Designing a nanobody against 4-carboxymuconolactone decarboxylase

The target was a bacterial 4-carboxymuconolactone decarboxylase: MPGRRQRTAQGDPFLAPFFETVIEHVWGGVWNRPGLDLKYRSLVVVSVLAATGHNQELKTHLRGALNLGWTVDELREALLQVGAYAGFSAAHEALDVLSEIVTPG

The starting nanobody, numbered sequentially along its chain: QVKLEESGGGSVQTGGSLRLTCAASGRLSDDYIVGWFRQAPGKEREFVSGIIWSGDVSGYADSVKGRFTISRDNAKNTVDLQMNSLKPEDTAIYYCAAIEAEYVYYGYAAAEYWGQGTQVTVSS

Co-folded model of the target and the binder:
């Protein structure tokens, strides 16, 4: 859109402590822990995003999971498994997101 | 579209310093966080340091706090990592990456833009 404001949420001093906390604790903390490889941490994130309906973020993390070595078939099975516990509507939406990734326009 | 290019890698002795530069070929909006990551042989990629593109907020992994400093230069469209007091454990390929801040709390596995990497080798 032409004329959009240049300020962003990152330029808002109110949000600065939030972003600092996430950078250090999520990126530098949880993701850096030994004991579970990045590939499997990615699958946990995909499962949580699918179950909670965060589909914009899910799309990004499904691409990340593919880049980490999950196959499309494996991700489809994971999303079916999520559906068994979070409901078929959540699974359907998540599978639509995966379908969009693997059948691009 | 953004391309990221790392430079400044090399070999140094323990206690030495290096400065890595991540150059973006497109304009990153203030909505991006630029991060430095590293991957040692046989290990998973790990977070080193990140900075909001606006420059107001930065963060560090515990293993590098006090030794590494991240900074940005909007005029040059670059993000630098000054690495001091280097240790053999810092030996790795260093990558820069950019991820939209909207997705920051879901982690960096989904980062959209990655550089090709620059080798840092720290000898005893």
């Amino acid at each position: 859109m032409p004329g959009r404001r240049q300020r962003t949420a990152q330029g808002d001093p109110f949000l600065a402590p939030f972003f600092e906390t996430v950078i250090e604790h999520v990126w530098g903390g949880v993701w850096n822990r030994p004991g579970l490889d990045l590939k499997y941490r990615s699958l946990v994130v995909v499962s949580v995003l699918a179950a909670t309906g965060h589909n914009q973020e899910l799309k990004t993390h499904l691409r990340g999971a593919l880049n980490l070595g999950w196959t499309v078939d494996e991700l489809r099975e994971a999303l079916l498994q999520v559906g068994a516990y979070a409901g078929f509507s959540a699974a359907h939406e998540a599978l639509d997101v995966l379908s969009e990734i693997v059948t691009p326009g | 579209q953004v391309k990221l290019e790392e430079s400044g890698g090399g070999s140094v002795q323990t206690g030495g310093s290096l400065r890595l530069t991540c150059a973006a070929s497109g304009r990153l909006s203030d909505d991006y966080i630029v991060g430095w990551f590293r991957q040692a042989p046989g290990k998973e990629r790990e977070f080193v340091s990140g900075i909001i593109w606006s420059g107001d907020v930065s963060g560090y992994a515990d293993s590098v706090k006090g030794r590494f400093t991240i900074s940005r230069d909007n005029a040059k469209n670059t993000v630098d990592l000054q690495m001091n007091s280097l240790k053999p454990e810092d030996t790795a390929i260093y990558y820069c990456a950019a991820i939209e801040a909207e997705y920051v709390y879901y982690g960096y596995a989904a980062a959209e833009y990655w550089g090709q990497g620059t080798q840092v080798t720290v000898s005893s």

All structures and binding effects described here were computational predictions, not experimental measurements.

Trial 1. The edits were I52W in CDR2 and Y106K in CDR3. I52 had touched target Q10 and F19, while Y106 lay against target L49, E57 and H61. Carrying both edits, the binder was probably far weaker than its parent, the starting design, which was retained. No reliable binding arrangement emerged, so neither the bulky tryptophan nor the charged lysine could be singled out.

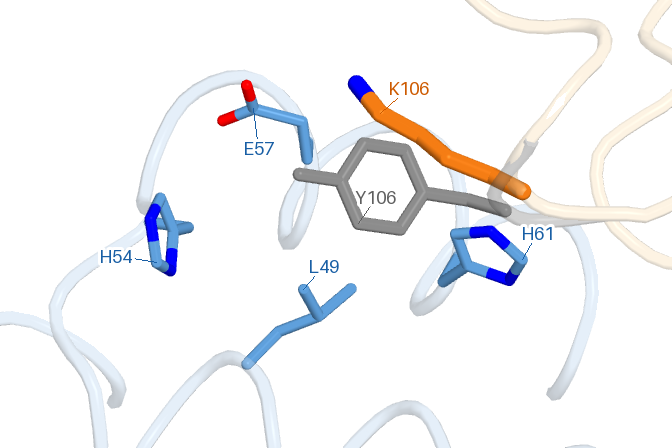
Y106K beside target L49, H54, E57 and H61, with the old side chain gray, the new one orange and target residues blue. In every panel, a dashed line is a polar contact in that particular model; the text follows the consensus of the predictions, so the two can differ.

Trial 2. D31S in CDR1 altered a residue touching target T8, and A109H in CDR3 one touching target W31. Swapping these in gave a weaker predicted binder, and the parent stayed. S31 only grazed the target. H109 reached target W31, G64 and L68 and hydrogen-bonded to H61, but binder A110 lost its contact with that histidine. The larger side chain may have displaced its neighbor.

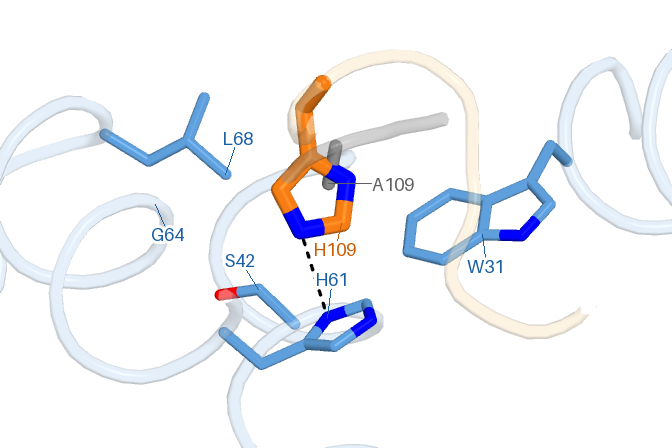
A109H among target W31, S42, H61, G64 and L68.

Trial 3. S54F and G107T replaced small residues that had only brushed the target, S54 at Q10 and G107 at W27, W31 and H61. Predicted affinity was maintained, and neither edit was kept. F54 remained peripheral. T107 settled against target W31 and H61, but binder F37 and V104 lost side-chain contact with target W27, so gains and losses may have canceled.

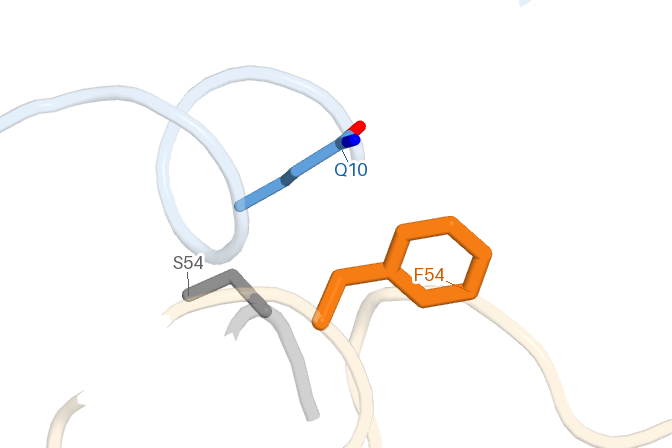
S54F near target Q10.

Trial 4. Y103G and Y106F changed CDR3 tyrosines that both touched target E57, with Y106 also meeting L49 and H61. The variant was predicted to associate about as readily as the parent, which stood. G103 made little contact, and F106 rested against only target H61. Neither the ring at 103 nor the hydroxyl at 106 appeared essential.

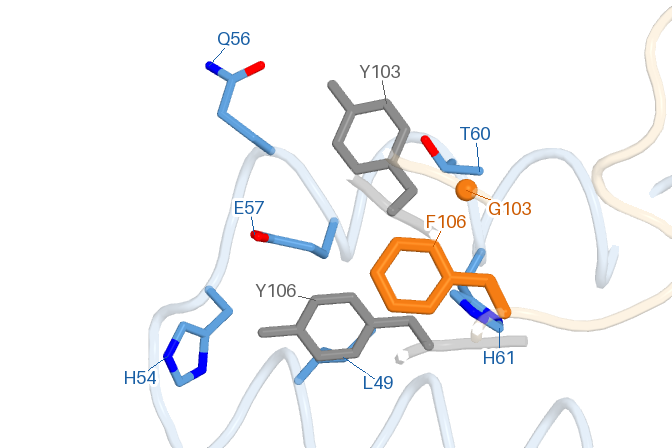
Y106F and Y103G with target L49, H54, Q56, E57, T60 and H61.

Trial 5. The edits were V104A and Y108F. V104 had touched target F19, V22 and W27, while Y108 lay against target W27 and W31 and hydrogen-bonded to N32. With this pair, the binder was probably stronger, and it became the parent. A104 kept both contact and a backbone hydrogen bond with target W27. F108 gave up the bond to target N32 but added L38. A smaller residue at 104 or a less polar ring at 108 may have suited this hydrophobic surface.

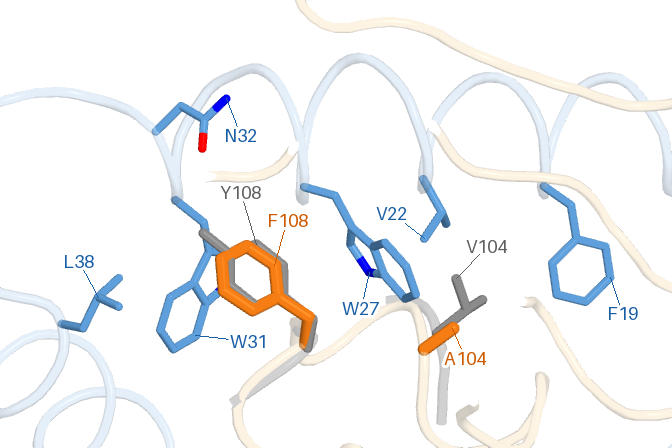
Y108F and V104A with target F19, V22, W27, W31, N32 and L38.

Trial 6. A101L enlarged a residue touching target F19, and Y106F removed the hydroxyl from the ring beside target L49, E57 and H61. The result was expected to bind much like the parent and was set aside. L101 additionally reached target A9, while F106 kept the tyrosine's neighbors and made a backbone hydrogen bond to target H61. Position 101 apparently had room to spare.

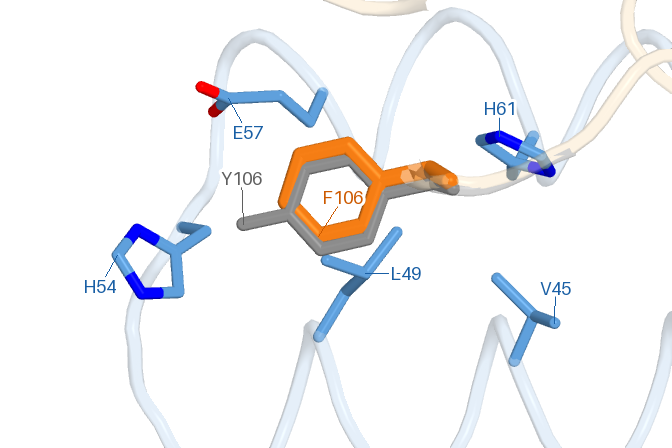
Y106F beside target V45, L49, H54, E57 and H61.

Trial 7. Y103F was paired with A110R. Y103 had hydrogen-bonded to target R5 and touched E57 and T60, while A110 sat against target T60 and H61. Predicted affinity fell sharply, and the parent remained. F103 retained only target E57. R110 hydrogen-bonded to target T60 but left H61, and binder A109 lost target W31. Since glycine had been tolerated at 103, the long, charged arginine was the likelier cause.

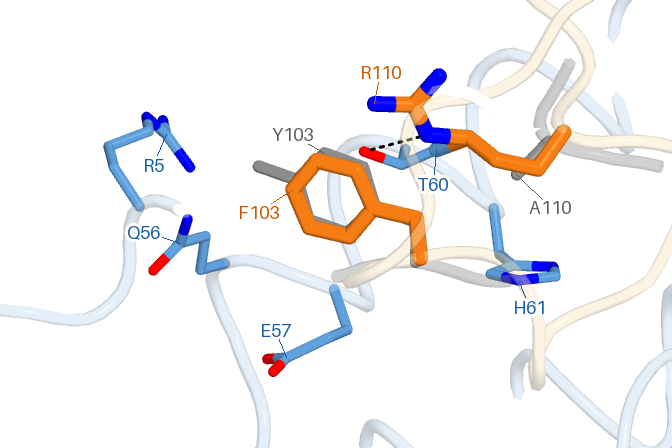
Y103F and A110R with target R5, Q56, E57, T60 and H61.

Trial 8. Y106F, beside target L49, E57 and H61, was combined with F108M, which replaced the ring lying against target W27, W31 and L38. This variant was predicted to associate less readily and was dropped. F106 reached target V45, but M108 lost both tryptophans and only skimmed L38. Y106F had appeared harmless before, which pointed to a need for an aromatic ring at 108.

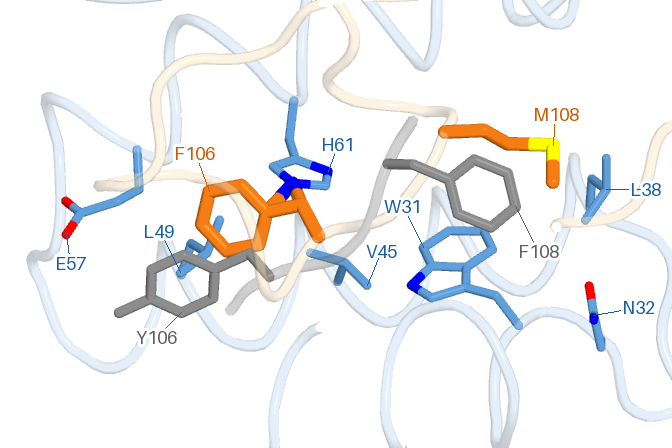
Y106F and F108M with target W31, N32, L38, V45, L49, E57 and H61.

Trial 9. Y103G removed the side chain touching target R5, E57 and T60, and F108Y restored tyrosine beside target W27, W31 and L38. So edited, the binder was probably no different in strength from the parent, which was kept. G103 made little contact, while Y108 held both tryptophans and regained its hydrogen bond to target N32. Either ring seemed acceptable, hinting that V104A had mattered more in trial 5.

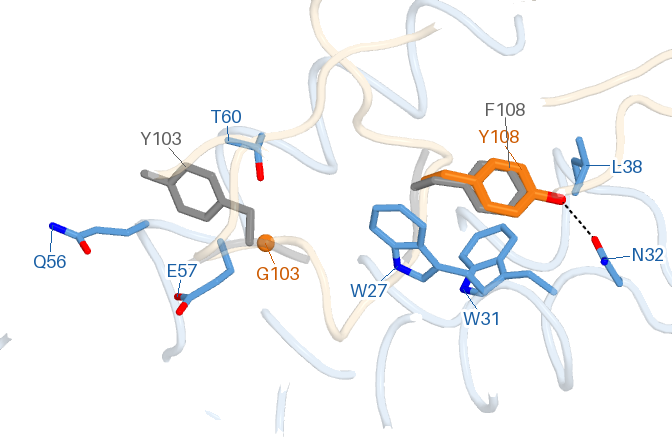
F108Y and Y103G with target W27, W31, N32, L38, Q56, E57 and T60.

Trial 10. V57S in CDR2 changed a residue touching target A16 and E20, and I99A in CDR3 shortened one touching target W27. The substitutions left predicted binding about the same and were not adopted. S57 made only glancing contacts, but A99 still met target W27 and binder I52 gained target I23. Neither original side chain seemed indispensable.

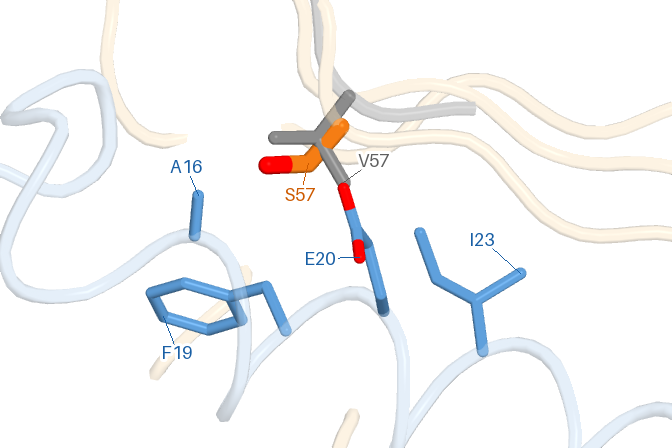
V57S near target A16, F19, E20 and I23.

Trial 11. The edits were A101K and Y105V. A101 had touched target F19, and Y105 target F18 and V22. The variant's predicted affinity increased, making it the new parent. K101 stayed against target F19, presumably through the hydrocarbon part of its side chain, and V105 kept target F18. No new contact explained the gain, and neither edit was tested alone.

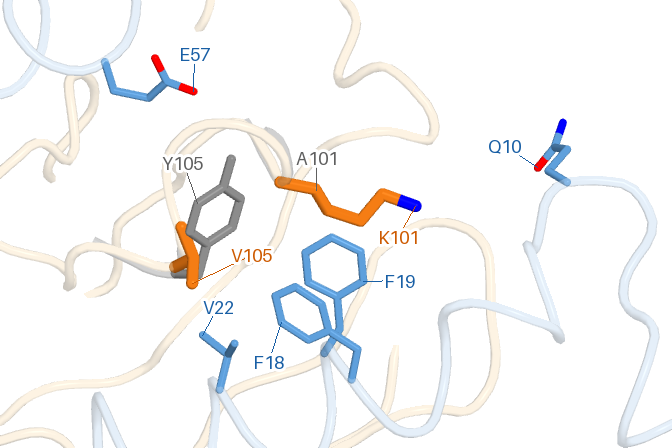
Y105V and A101K with target Q10, F18, F19, V22 and E57.

Trial 12. I52V trimmed a residue touching target F19, and A110S added a hydroxyl beside target T60 and H61. The variant was predicted to associate as readily as the parent, which stayed in place. V52 drew back to a faint contact, while S110 kept the alanine's partners. Serine was probably small enough to fit here.

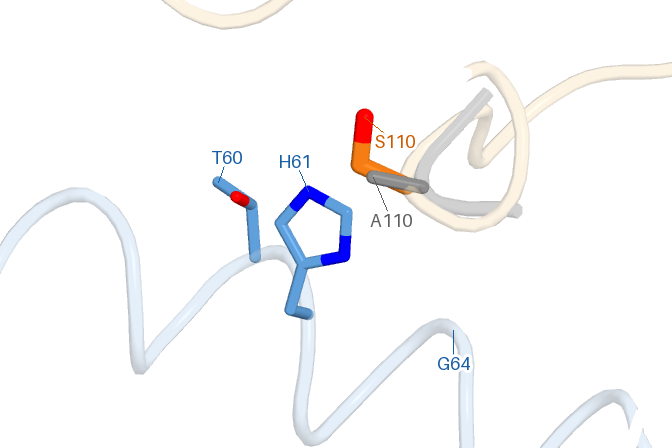
A110S beside target T60, H61 and G64.

Trial 13. I33K put a charge into CDR1 where isoleucine had touched target I23 and W27, and V57I enlarged the residue beside target A16 and E20. Carrying these, the binder was probably weaker, and both were discarded. I57 added target F19, but the binder shifted, K33 lost target I23, and binder F37 and I99 lost target W27. Lysine was plausibly ill suited to this hydrophobic patch.

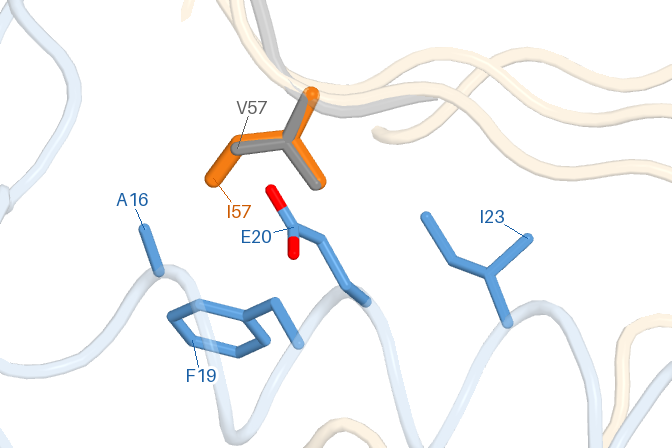
V57I near target A16, F19, E20 and I23.

Trial 14. I33M altered the same contact with target I23 and W27, while Y106Q replaced the ring beside target L49, E57 and H61. The exchange yielded a weaker predicted binder, so the parent stood. M33 preserved its contacts. Q106 hydrogen-bonded to target H61 but lost L49, suggesting that polar bonding could not replace hydrophobic contact there, although I33M may have contributed.

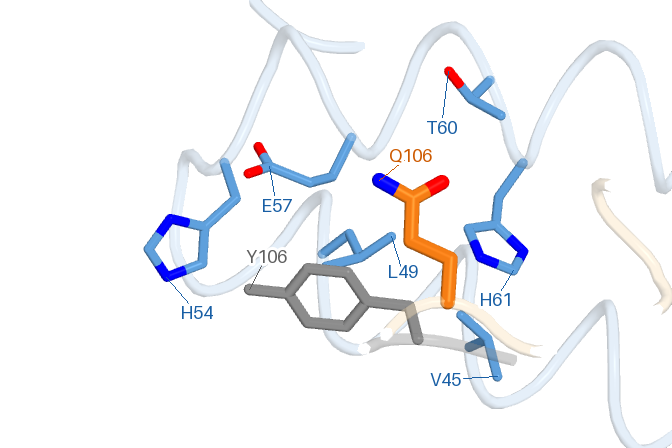
Y106Q beside target V45, L49, H54, E57, T60 and H61.

Trial 15. D56I changed a CDR2 residue with no consistent target contact, and Y106M again replaced the ring beside target L49, E57 and H61. Computed affinity increased, and this variant became the parent. I56 met target G11 and D12. M106 kept the tyrosine's partners, added target V45 and V48, and made backbone hydrogen bonds to W31 and E57. Binder V105 also gained a backbone bond to target E57. Flexible methionine probably entered a hydrophobic recess more fully than a rigid ring could.

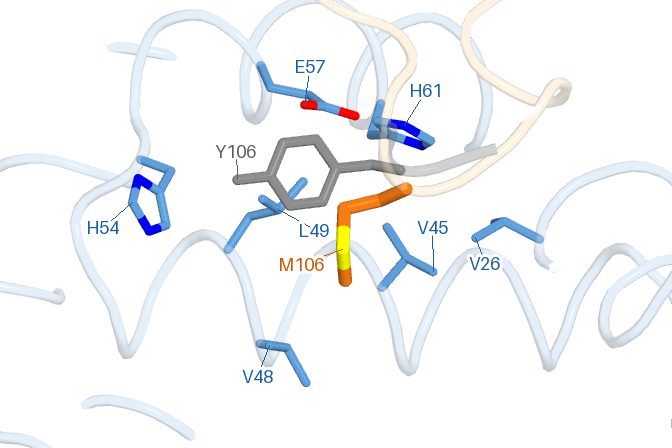
Y106M among target V26, V45, V48, L49, H54, E57 and H61.

Trial 16. M106Y restored tyrosine where methionine had reached target V45 and V48, and A110S changed the residue against target T60 and H61. The variant was predicted to associate less readily and was not kept. Y106 lost both valines and the methionine's backbone bonds, while S110 held its contacts. As A110S had been tolerated in trial 12, the result supported a contribution from methionine itself.

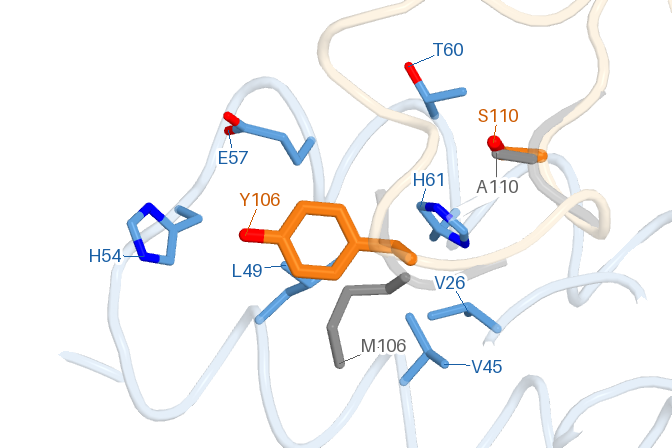
M106Y and A110S with target V26, V45, L49, H54, E57, T60 and H61.

Trial 17. A109Q and A110S replaced adjacent alanines, the first touching target W31 and the second target T60 and H61. With both, the binder was probably much weaker, and the parent was retained. Q109 traded target W31 for L68, and S110 bonded to the backbone of target T60 but left H61. Binder M106 lost target V45 and its bond to W31. The larger glutamine may have pushed CDR3 out of position.

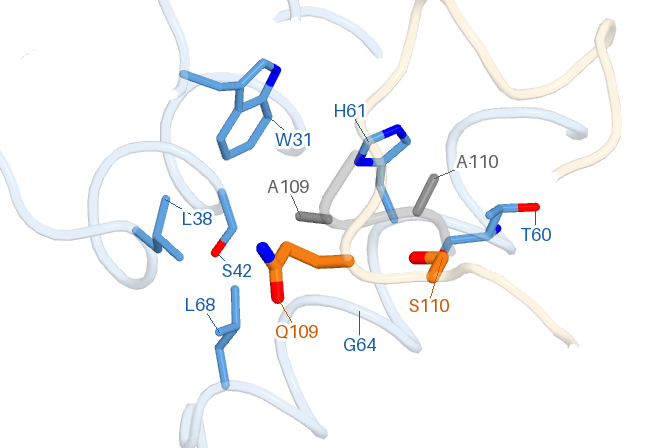
A109Q and A110S with target W31, L38, S42, T60, H61, G64 and L68.

Trial 18. I56D returned aspartate to the site touching target G11 and D12, and A109Q again replaced the alanine against target W31. These edits produced a far weaker predicted binder and were rejected. D56 made only faint contacts and may have been repelled by target D12. Q109 touched target W31 and L68, but binder V105 again lost its backbone bond to target E57. Every enlargement at 109 had accompanied a predicted loss, though always with a second edit.

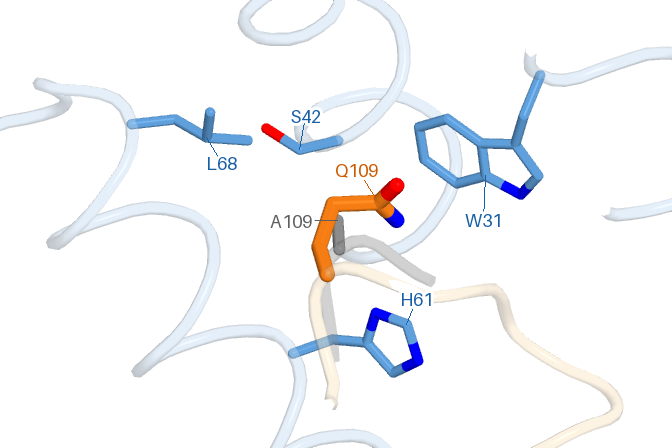
A109Q among target W31, S42, H61 and L68.

The best design came from trial 15 and carried D56I, A101K, V104A, Y105V, Y106M and Y108F. It was predicted to bind far better than the starting nanobody, with a confidently modelled interface.

Its sequence was: QVKLEESGGGSVQTGGSLRLTCAASGRLSDDYIVGWFRQAPGKEREFVSGIIWSGIVSGYADSVKGRFTISRDNAKNTVDLQMNSLKPEDTAIYYCAAIEKEYAVMGFAAAEYWGQGTQVTVSS

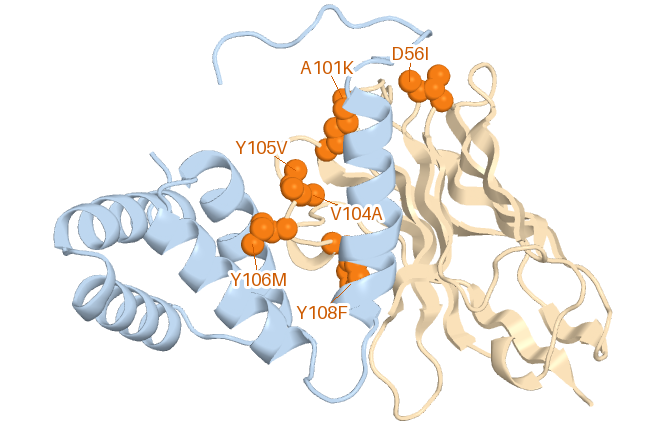
The final complex, with the target pale blue, the binder pale orange and side chains that differ from the start shown as orange spheres.

The predictions favored hydrophobic coverage of the target's helices. Binder I33, F37, F47 and I99 gathered around target W27, and an aromatic ring at binder 108, either phenylalanine or tyrosine, lay against target W27 and W31. At binder 106, methionine was preferred, reaching target V45, V48 and L49. Backbone hydrogen bonds from binder 104 to 106 appeared to secure CDR3, while binder K65 formed a salt bridge with target E24.

The favored design also had alanine at 104, valine at 105, lysine at 101 and isoleucine at 56, although each arrived with a partner edit. Binder 109 was best left as alanine and 110 kept small, whereas 54, 57 and 103 seemed more forgiving. The predictions argued against lysine at 33, polar or charged side chains at 106, loss of the ring at 108, and bulky residues at 109 or 110, even where these offered a new hydrogen bond.